# Side chains at an interface: a minibinder for an OmpA family protein

The target is an OmpA family protein from Rhodanobacteraceae, possibly a single domain of it: MKLRWTKNSMLTGLILGLMACASSQTAFSTDFSIDAVFFNDGVPAKGGTLDASLVGSNESLQVLKNDADAIKSLKPPHRVKIVGHTDSKECSGKACEALSLRRAELVFNWMVANGVPTSMLLPPEGHGSHEPVASNDIPKGRARNRYVEFQVVPSTPQL

The starting binder has 85 residues: LLGRLRRERIKTRMEVRRVERILRRKRARREGDEEALEEVIAEAEAPGDENPDINDEQEAELRAELAELRARSLILLLMILAAQQ

Predicted starting complex, target first:
Amino acid sequence: MKLRWTKNSMLTGLILGLMACASSQTAFSTDFSIDAVFFNDGVPAKGGTLDASLVGSNESLQVLKNDADAIKSLKPPHRVKIVGHTDSKECSGKACEALSLRRAELVFNWMVANGVPTSMLLPPEGHGSHEPVASNDIPKGRARNRYVEFQVVPSTPQL
Amino acid sequence: LLGRLRRERIKTRMEVRRVERILRRKRARREGDEEALEEVIAEAEAPGDENPDINDEQEAELRAELAELRARSLILLLMILAAQQ
């Protein structure tokens, strides 16, 4: 069966070929995850610390310790991009890009300090408020939109 | 589309962690582990999460839901990886 590439087809784009490539890379169990961590409103400020900025700091640091172990368990060619996000009310415009980048940078630096080789990480990115996972219109949704995620990425392109 | 898969997986993982906390609370109460109970209750208010006390029938239902959520999370991961090839 042959599938066509489309940027709009998440389930059908080259599923046969892509599943074959995924099966040749790293085996994943149902409990494998590199879970997102969540941030308090409007933090960190410049110079702020990770633990002061995380929702439920002790639990979130345990999540990050588990994430670090999961990243270190990845086999070549996979690397991880650390991407920060904001809600749409804690900041605006370029300030959201800066805040989300600070979040990603704090997590990146923490991962390196906790034994993740830099060769397994891509440069951190801040995506501002452009990629919400919940409604920005209610406090619960905004809390869910203040996060840092880990994107598993195939290693360098073969070109 | 890749971004949508990633956001769906993040939401699925939030539900996994919510259900896991509820089940940890039930276990701590059943075992009489008061320290574990205090710890899990203290973390019950992670972003938008509820952590109700549950009965044995609800526990069985949540364990089945957890298995489904974990499977969905893995499927989404594989689809995300496939979409990057």
């Amino acid at each position: 069966m042959k599938l066509r590439w489309t940027k709009n087809s998440m389930l059908t784009g080259l599923i046969l070929g892509l599943m074959a490539c995924a099966s040749s890379q790293t085996a994943f169990s149902t409990d494998f995850s590199i879970d997102a961590v969540f941030f308090n409103d409007g933090v960190p400020a410049k110079g702020g610390t990770l633990d002061a900025s995380l929702v439920g700091s002790n639990e979130s640091l345990q999540v990050l310790k588990n994430d670090a172990d999961a990243i270190k368990s990845l086999k070549p060619p996979h690397r991880v991009k650390i991407v920060g996000h904001t809600d749409s009310k804690e900041c605006s415009g370029k300030a959201c890009e800066a805040l989300s980048l600070r979040r990603a940078e704090l997590v990146f630096n923490w991962m390196v300090a906790n034994g993740v080789p830099t060769s397994m990480l891509l440069p951190p990115e801040g995506h501002g408020s452009h990629e919400p996972v919940a409604s920005n219109d209610i406090p619960k949704g905004r809390a869910r939109n203040r996060y840092v995620e880990f994107q598993v990425v195939p290693s360098t392109p073969q070109l | 589309l890749l971004g949508r898969l990633r956001r769906e997986r993040i939401k699925t993982r939030m539900e996994v962690r919510r259900v896991e906390r509820i089940l940890r609370r039930k276990r701590a109460r059943r075992e009489g582990d008061e320290e574990a109970l205090e710890e899990v209750i203290a973390e019950a208010e992670a972003p938008g999460d509820e952590n109700p006390d549950i009965n044995d029938e609800q526990e069985a239902e949540l364990r089945a839901e957890l298995a489904e959520l974990r499977a969905r999370s893995l499927i989404l991961l594989l689809m995300i990886l496939a979409a990057q090839q």

Binder helix 1 runs past target residues S33, D35, F38 and V133, helix 2 approaches target E59, and helix 3 lies against target L18, F28, F32 and V152. All structures and binding changes here come from computational prediction, not from laboratory measurement. Substitutions are always in the binder, and each variant is compared with the parent, the best design so far.

## 1. L1->I/G48->P

What does L1->I/G48->P do to the starting design? The modelled interaction is essentially unchanged.

Binder residue 1 has no stable contact either way. In a binder loop, G48 only grazes target K140, whereas the more rigid proline rests on target A143. The pose shifts and binder P47 loses A143, so one contact seems to replace another. The parent stays.

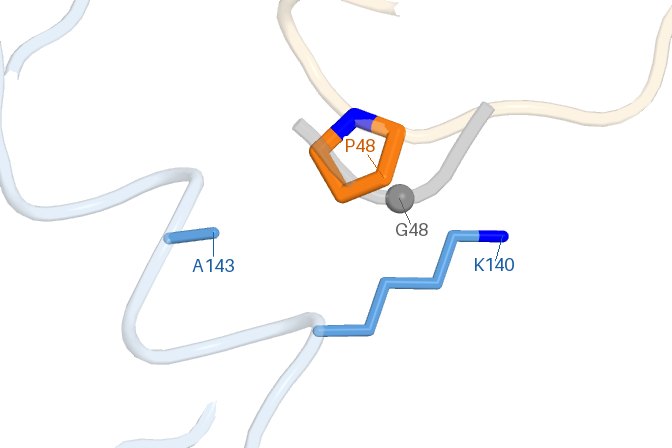
G48->P near target K140 and A143, with the old side chain gray, the new one orange and target residues blue. These views use one predicted model apiece and draw its polar contacts as dashes; the description keeps to bonds found in a majority of the models.

## 2. K11->W/Q85->Y

How does K11->W/Q85->Y fare? The modelled interaction gets much weaker, and both substitutions are dropped.

On helix 1, K11 lies against target V133, but the bulky tryptophan meets target M1 and L3 instead. At the binder's end, Y85 hydrogen-bonds to target H78 and packs against P154, which glutamine only brushed. The binder moves, losing helix 3 contacts with target F28 and T30. The new contacts probably cost it a better overall fit.

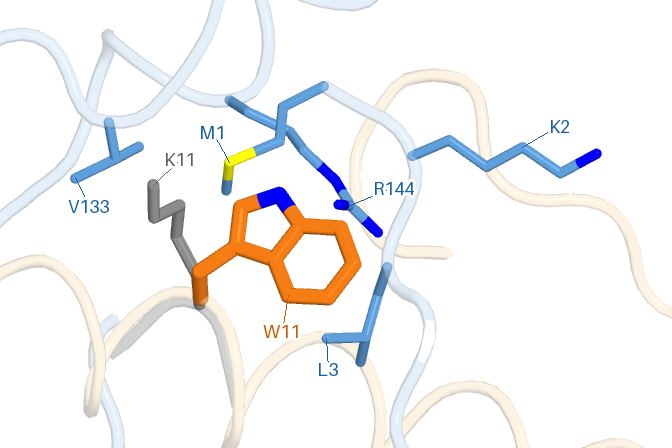
K11->W with target M1, L3, V133 and R144, the old binder overlaid on the new pose.

## 3. L1->F/R6->N

And L1->F/R6->N? This pair weakens the modelled interaction, so the parent remains.

Binder residue 1 again makes no lasting contact. The long R6 on helix 1 packs against target Q151, while the shorter asparagine hardly reaches Q151 or E149. Contacts with target T30, F32 and S33 also go. Lost reach at position 6 is a plausible cause, though it is not tested alone.

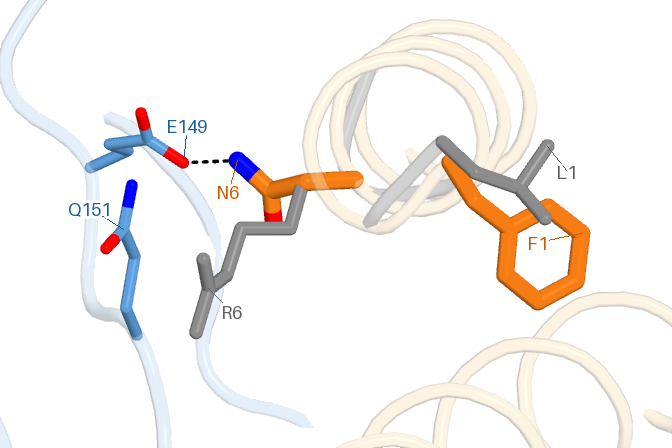
R6->N and L1->F, with target E149 and Q151 and the old binder overlaid on the new pose.

## 4. R70->Y/Q85->K

Where does R70->Y/Q85->K lead? To a weaker modelled interaction, and the variant is set aside.

R70 on helix 3 rests on target T30, but the stiffer tyrosine finds no steady partner. Neither does binder K85. As the pose shifts, binder L74 also leaves T30, suggesting that this stretch of helix loosens from the target loop.

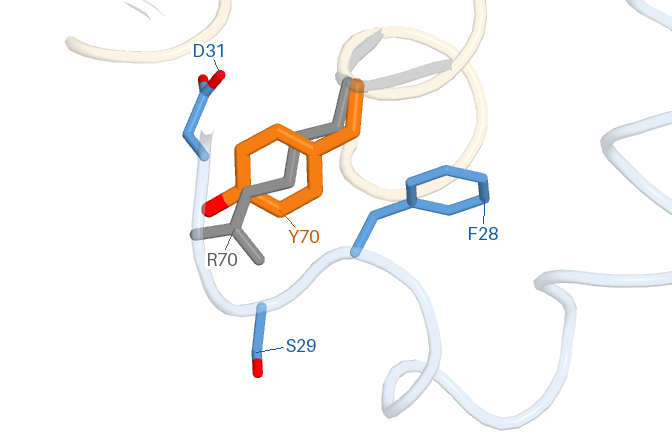
R70->Y beside target F28, S29 and D31, with the old binder overlaid on the new pose.

## 5. R7->Y/A83->L

What happens when both side chains become more hydrophobic, with R7->Y/A83->L? The modelled interaction weakens sharply, and the parent is kept.

In the parent, R7 on helix 1 lies against target V133, and A83 on helix 3 has no regular partner. The variant cannot be placed on the target with confidence, so its contacts cannot tell us which substitution is responsible.

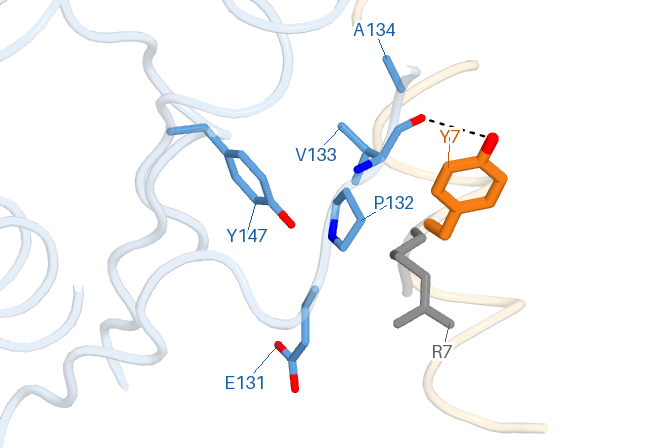
R7->Y with target E131, P132, V133, A134 and Y147.

## 6. M14->D/R17->Y

What should we expect of M14->D/R17->Y? The modelled interaction gets far weaker, and neither substitution survives.

Both sit on helix 1. M14 packs against target F38 and R144; aspartate forms a salt bridge with R144 but gives up F38. R17 has a salt bridge with target D35; tyrosine offers a hydrogen bond instead and touches target V63. The pose shifts, pulling binder R13 off target S33. Making this face more negative so near D35 may be the problem.

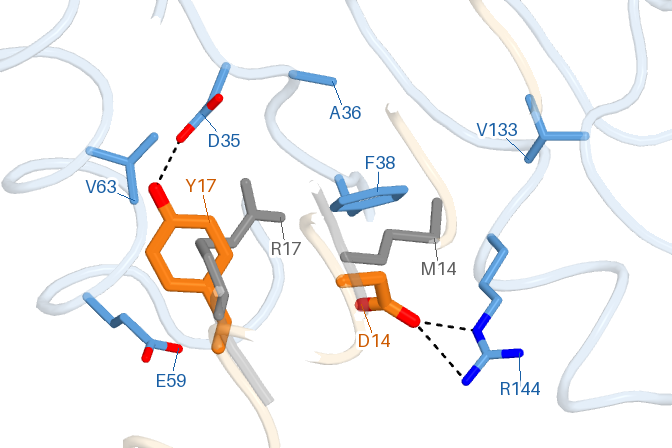
M14->D and R17->Y among target D35, F38, V63 and R144.

## 7. R4->F/E43->N

Does R4->F/E43->N make a difference? The modelled interaction holds about level, so the parent stands.

Binder position 4 stays free of steady target contacts. On helix 2, E43 sits against target E59, acid beside acid. Asparagine keeps the contact without the repulsion, and binder R24 gains a salt bridge with E59. That looks favorable, but binder L74 loses target F28, which may offset it.

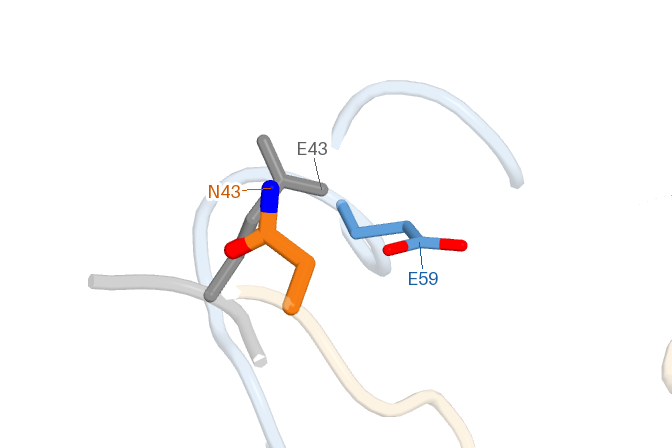
E43->N next to target E59.

## 8. E43->A/L77->F

What about E43->A/L77->F? The modelled interaction gets stronger, and this variant becomes the parent.

Alanine still touches target E59 without the like charge, and binder R24 again pairs with E59. On helix 3, L77 packs against target F28 and F32; the broader phenylalanine keeps both and adds V152. Binder R70 and L74 give up contacts with target T30 and F28, respectively. Since removing the charge was not enough in variant 7, fuller hydrophobic packing may contribute, but the two substitutions share the credit.

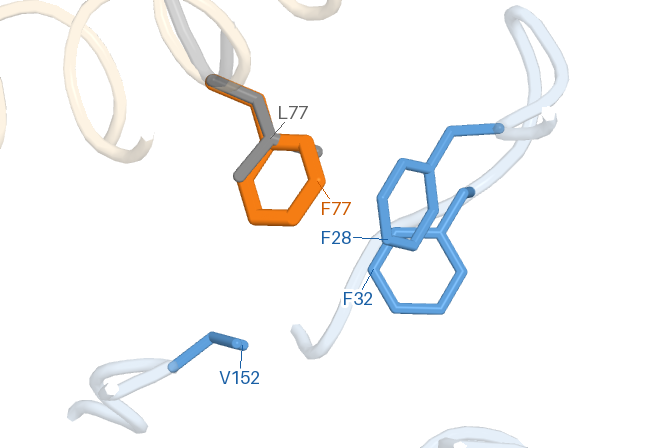
L77->F with target F28, F32 and V152, the old binder overlaid on the new pose.

## 9. F77->L/Q84->R

How does the new parent respond to F77->L/Q84->R? Its modelled interaction becomes much weaker, so F77 and Q84 stay.

The restored leucine holds none of phenylalanine's contacts with target F28, F32 and V152. Near the end of helix 3, R84 keeps glutamine's hydrogen bond to the target V152 backbone and its packing on P154, and also presses against V152. The pose shifts. Leucine packed well in the starting design, so its detachment here may depend on the arginine.

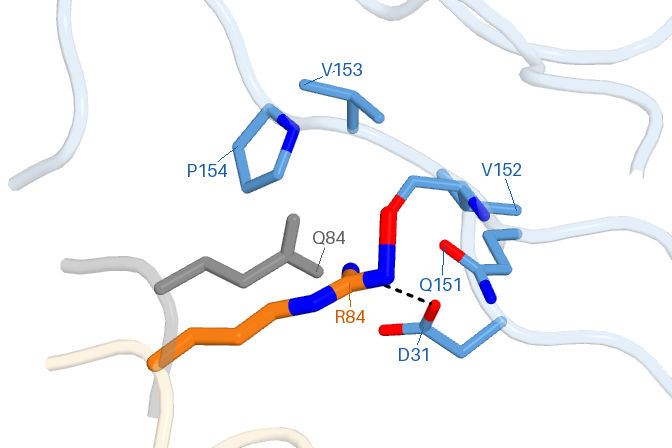
Q84->R beside target Q151, V152, V153 and P154.

## 10. R13->F/R24->Y

What follows when R13->F/R24->Y turns two helix 1 arginines into aromatics? A weaker modelled interaction, which leaves the parent in place.

R13 hydrogen-bonds to target S33 and forms a salt bridge with D35. Phenylalanine can do neither, although it packs along target I34, D35 and A36. Binder Y24 loses arginine's salt bridge with target E59 and gains no stable contact. These acidic sites appear to prefer charged partners to rings.

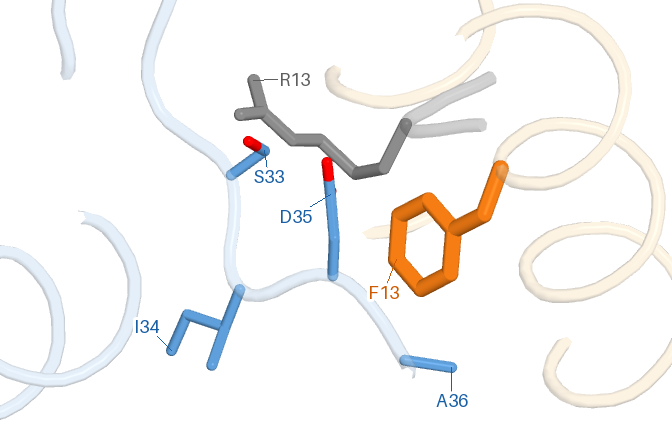
R13->F against target S33, I34, D35 and A36.

## 11. M14->N/E68->Q

Now consider two amides: what does M14->N/E68->Q do? It leaves the modelled interaction much as it was, and is not kept.

M14 packs against target F38, V133 and R144, while asparagine only skims F38 and R144. On helix 3, Q68 loses glutamate's salt bridge with target R4. Binder R17 gains a hydrogen bond to the target A36 backbone, perhaps compensating. Methionine thus seems dispensable, and its loss alone is unlikely to explain variant 6.

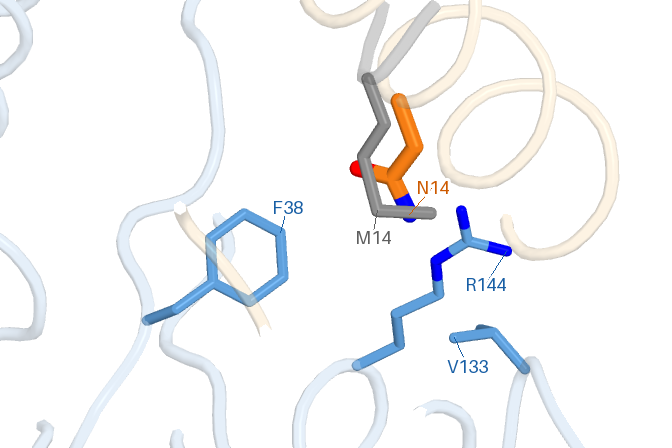
M14->N near target F38, V133 and R144.

## 12. E50->D/R70->K

Both charges are preserved in E50->D/R70->K; what is the result? There is no appreciable change in the modelled interaction, and the parent carries on.

Binder loop residue 50 has no steady target contact with either acid. In this parent, R70 only brushes target T30 and D31, whereas lysine forms a salt bridge with D31. An exposed ion pair competes with water, which may be why it adds so little.

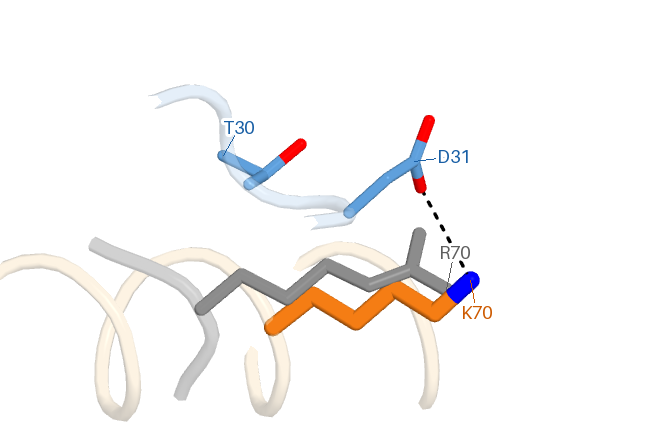
R70->K with target T30 and D31.

## 13. R6->H/L69->Q

How does R6->H/L69->Q compare? The modelled interaction is about equal to the parent's, so neither substitution is adopted.

Histidine keeps the packing on target Q151 that asparagine largely lost in variant 3, suggesting that reach matters more than charge here. Position 69 on helix 3 has no lasting target contact. Binder R7 gains salt bridges with target E131 and E149, while binder I10 loses E149, with no net benefit.

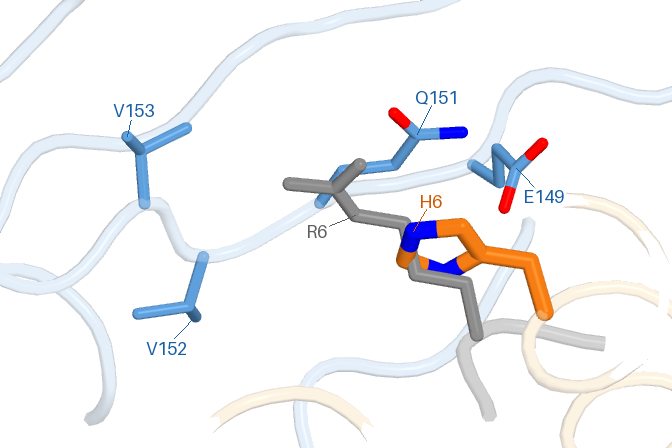
R6->H beside target E149, Q151, V152 and V153.

## 14. P47->A/L81->I

What comes of P47->A/L81->I? This pair strengthens the modelled interaction and gives us a new parent.

On helix 2, P47 packs against target V55 and A143, while alanine only grazes V55. On helix 3, L81 contacts target F28; isoleucine, branched closer to the backbone, contacts V152 instead. Binder R13, R21 and R70 gain packing on target D35, E59 and T30, respectively. Replacing the rigid proline and reshaping position 81 may let the binder settle better, though their effects cannot be separated.

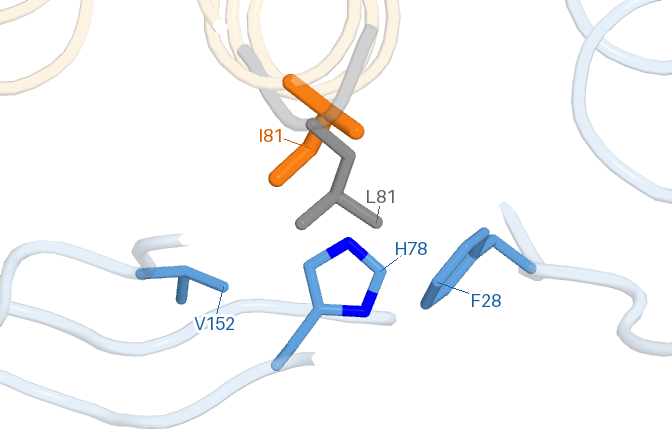
L81->I among target F28, H78 and V152.

## 15. R9->Y/Q85->N

What is the effect of R9->Y/Q85->N? The modelled interaction hardly moves, and the parent is retained.

R9 on helix 1 only skims target F32, S33 and I34, and tyrosine adds a hydrogen bond to the I34 backbone. Binder residue 85 trades a glancing touch on target H78 for one on P154. Both positions seem peripheral in this pose.

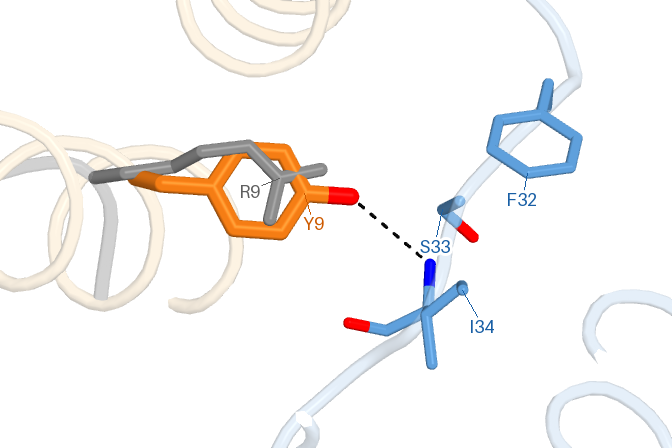
R9->Y alongside target F32, S33 and I34.

## 16. R17->L/F77->L

And what of two leucines, R17->L/F77->L? The modelled interaction stays roughly the same, so the parent keeps R17 and F77.

Binder L17 exchanges the salt bridge with target D35 for hydrophobic packing on F38. Binder L77 loses target F28 but, unlike in variant 9, holds F32 and V152. A new salt bridge between binder E15 and target R144 may help compensate. Neither R17 nor F77 appears essential in this setting.

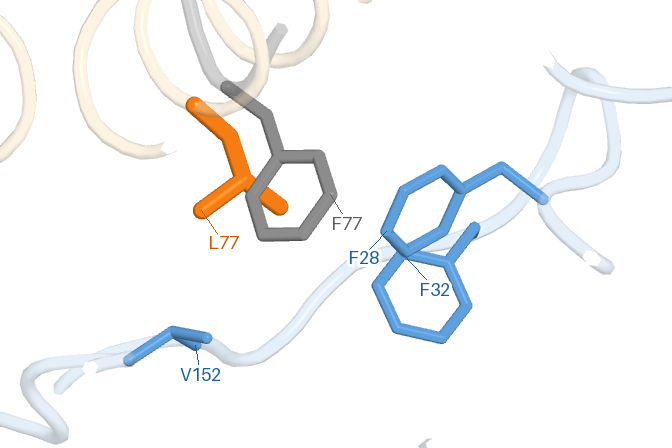
F77->L with target F28, F32 and V152.

## The resulting design

The best design is variant 14, which carries E43->A/P47->A/L77->F/L81->I: LLGRLRRERIKTRMEVRRVERILRRKRARREGDEEALEEVIAAAEAAGDENPDINDEQEAELRAELAELRARSLILFLMIIAAQQ

Its modelled interaction is far stronger than the starting design's, and its interface is predicted with confidence.

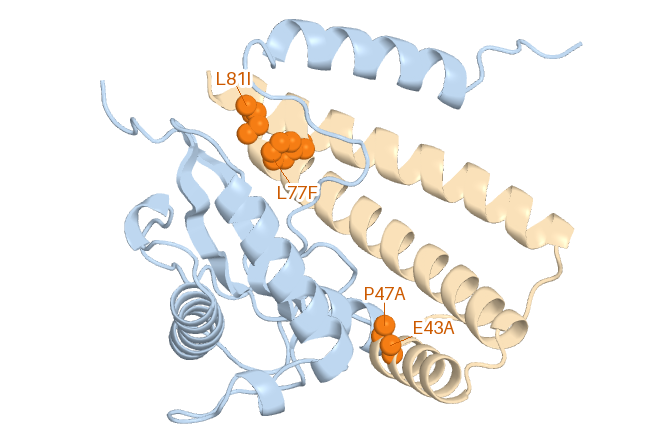
The final complex, with the target pale blue, the binder pale orange and the side chains that differ from the start as orange spheres.

## What this target wants

The predictions favor a hydrophobic face on helix 3. Binder I75 and L78 cover target L18, F77 spans target F28, F32 and V152, and I81 adds to the packing on V152. Leucine can serve at 77 in some settings. Binder Q84 finishes this face with a hydrogen bond to the target V152 backbone.

On helix 1, they favor long side chains at 7, 10 and 11 against target V133, and basic ones facing the target's acids: R13 and R17 at D35, R21 and R24 at E59. Position 6 appears to need enough reach for target Q151, while 9, 14 and 17 tolerate some change. On helix 2, alanines at 43 and 47 accompany the predicted gains, and the following binder loop pairs D49 with target K140 and R144.

The predictions argue against aromatics at binder positions 7, 11, 13, 24 and 70, aspartate at 14 and arginine at 84, although each was tested only alongside another substitution. Above all, they favor preserving the overall fit, since a new salt bridge or hydrogen bond brings little when the rest of the binder slips.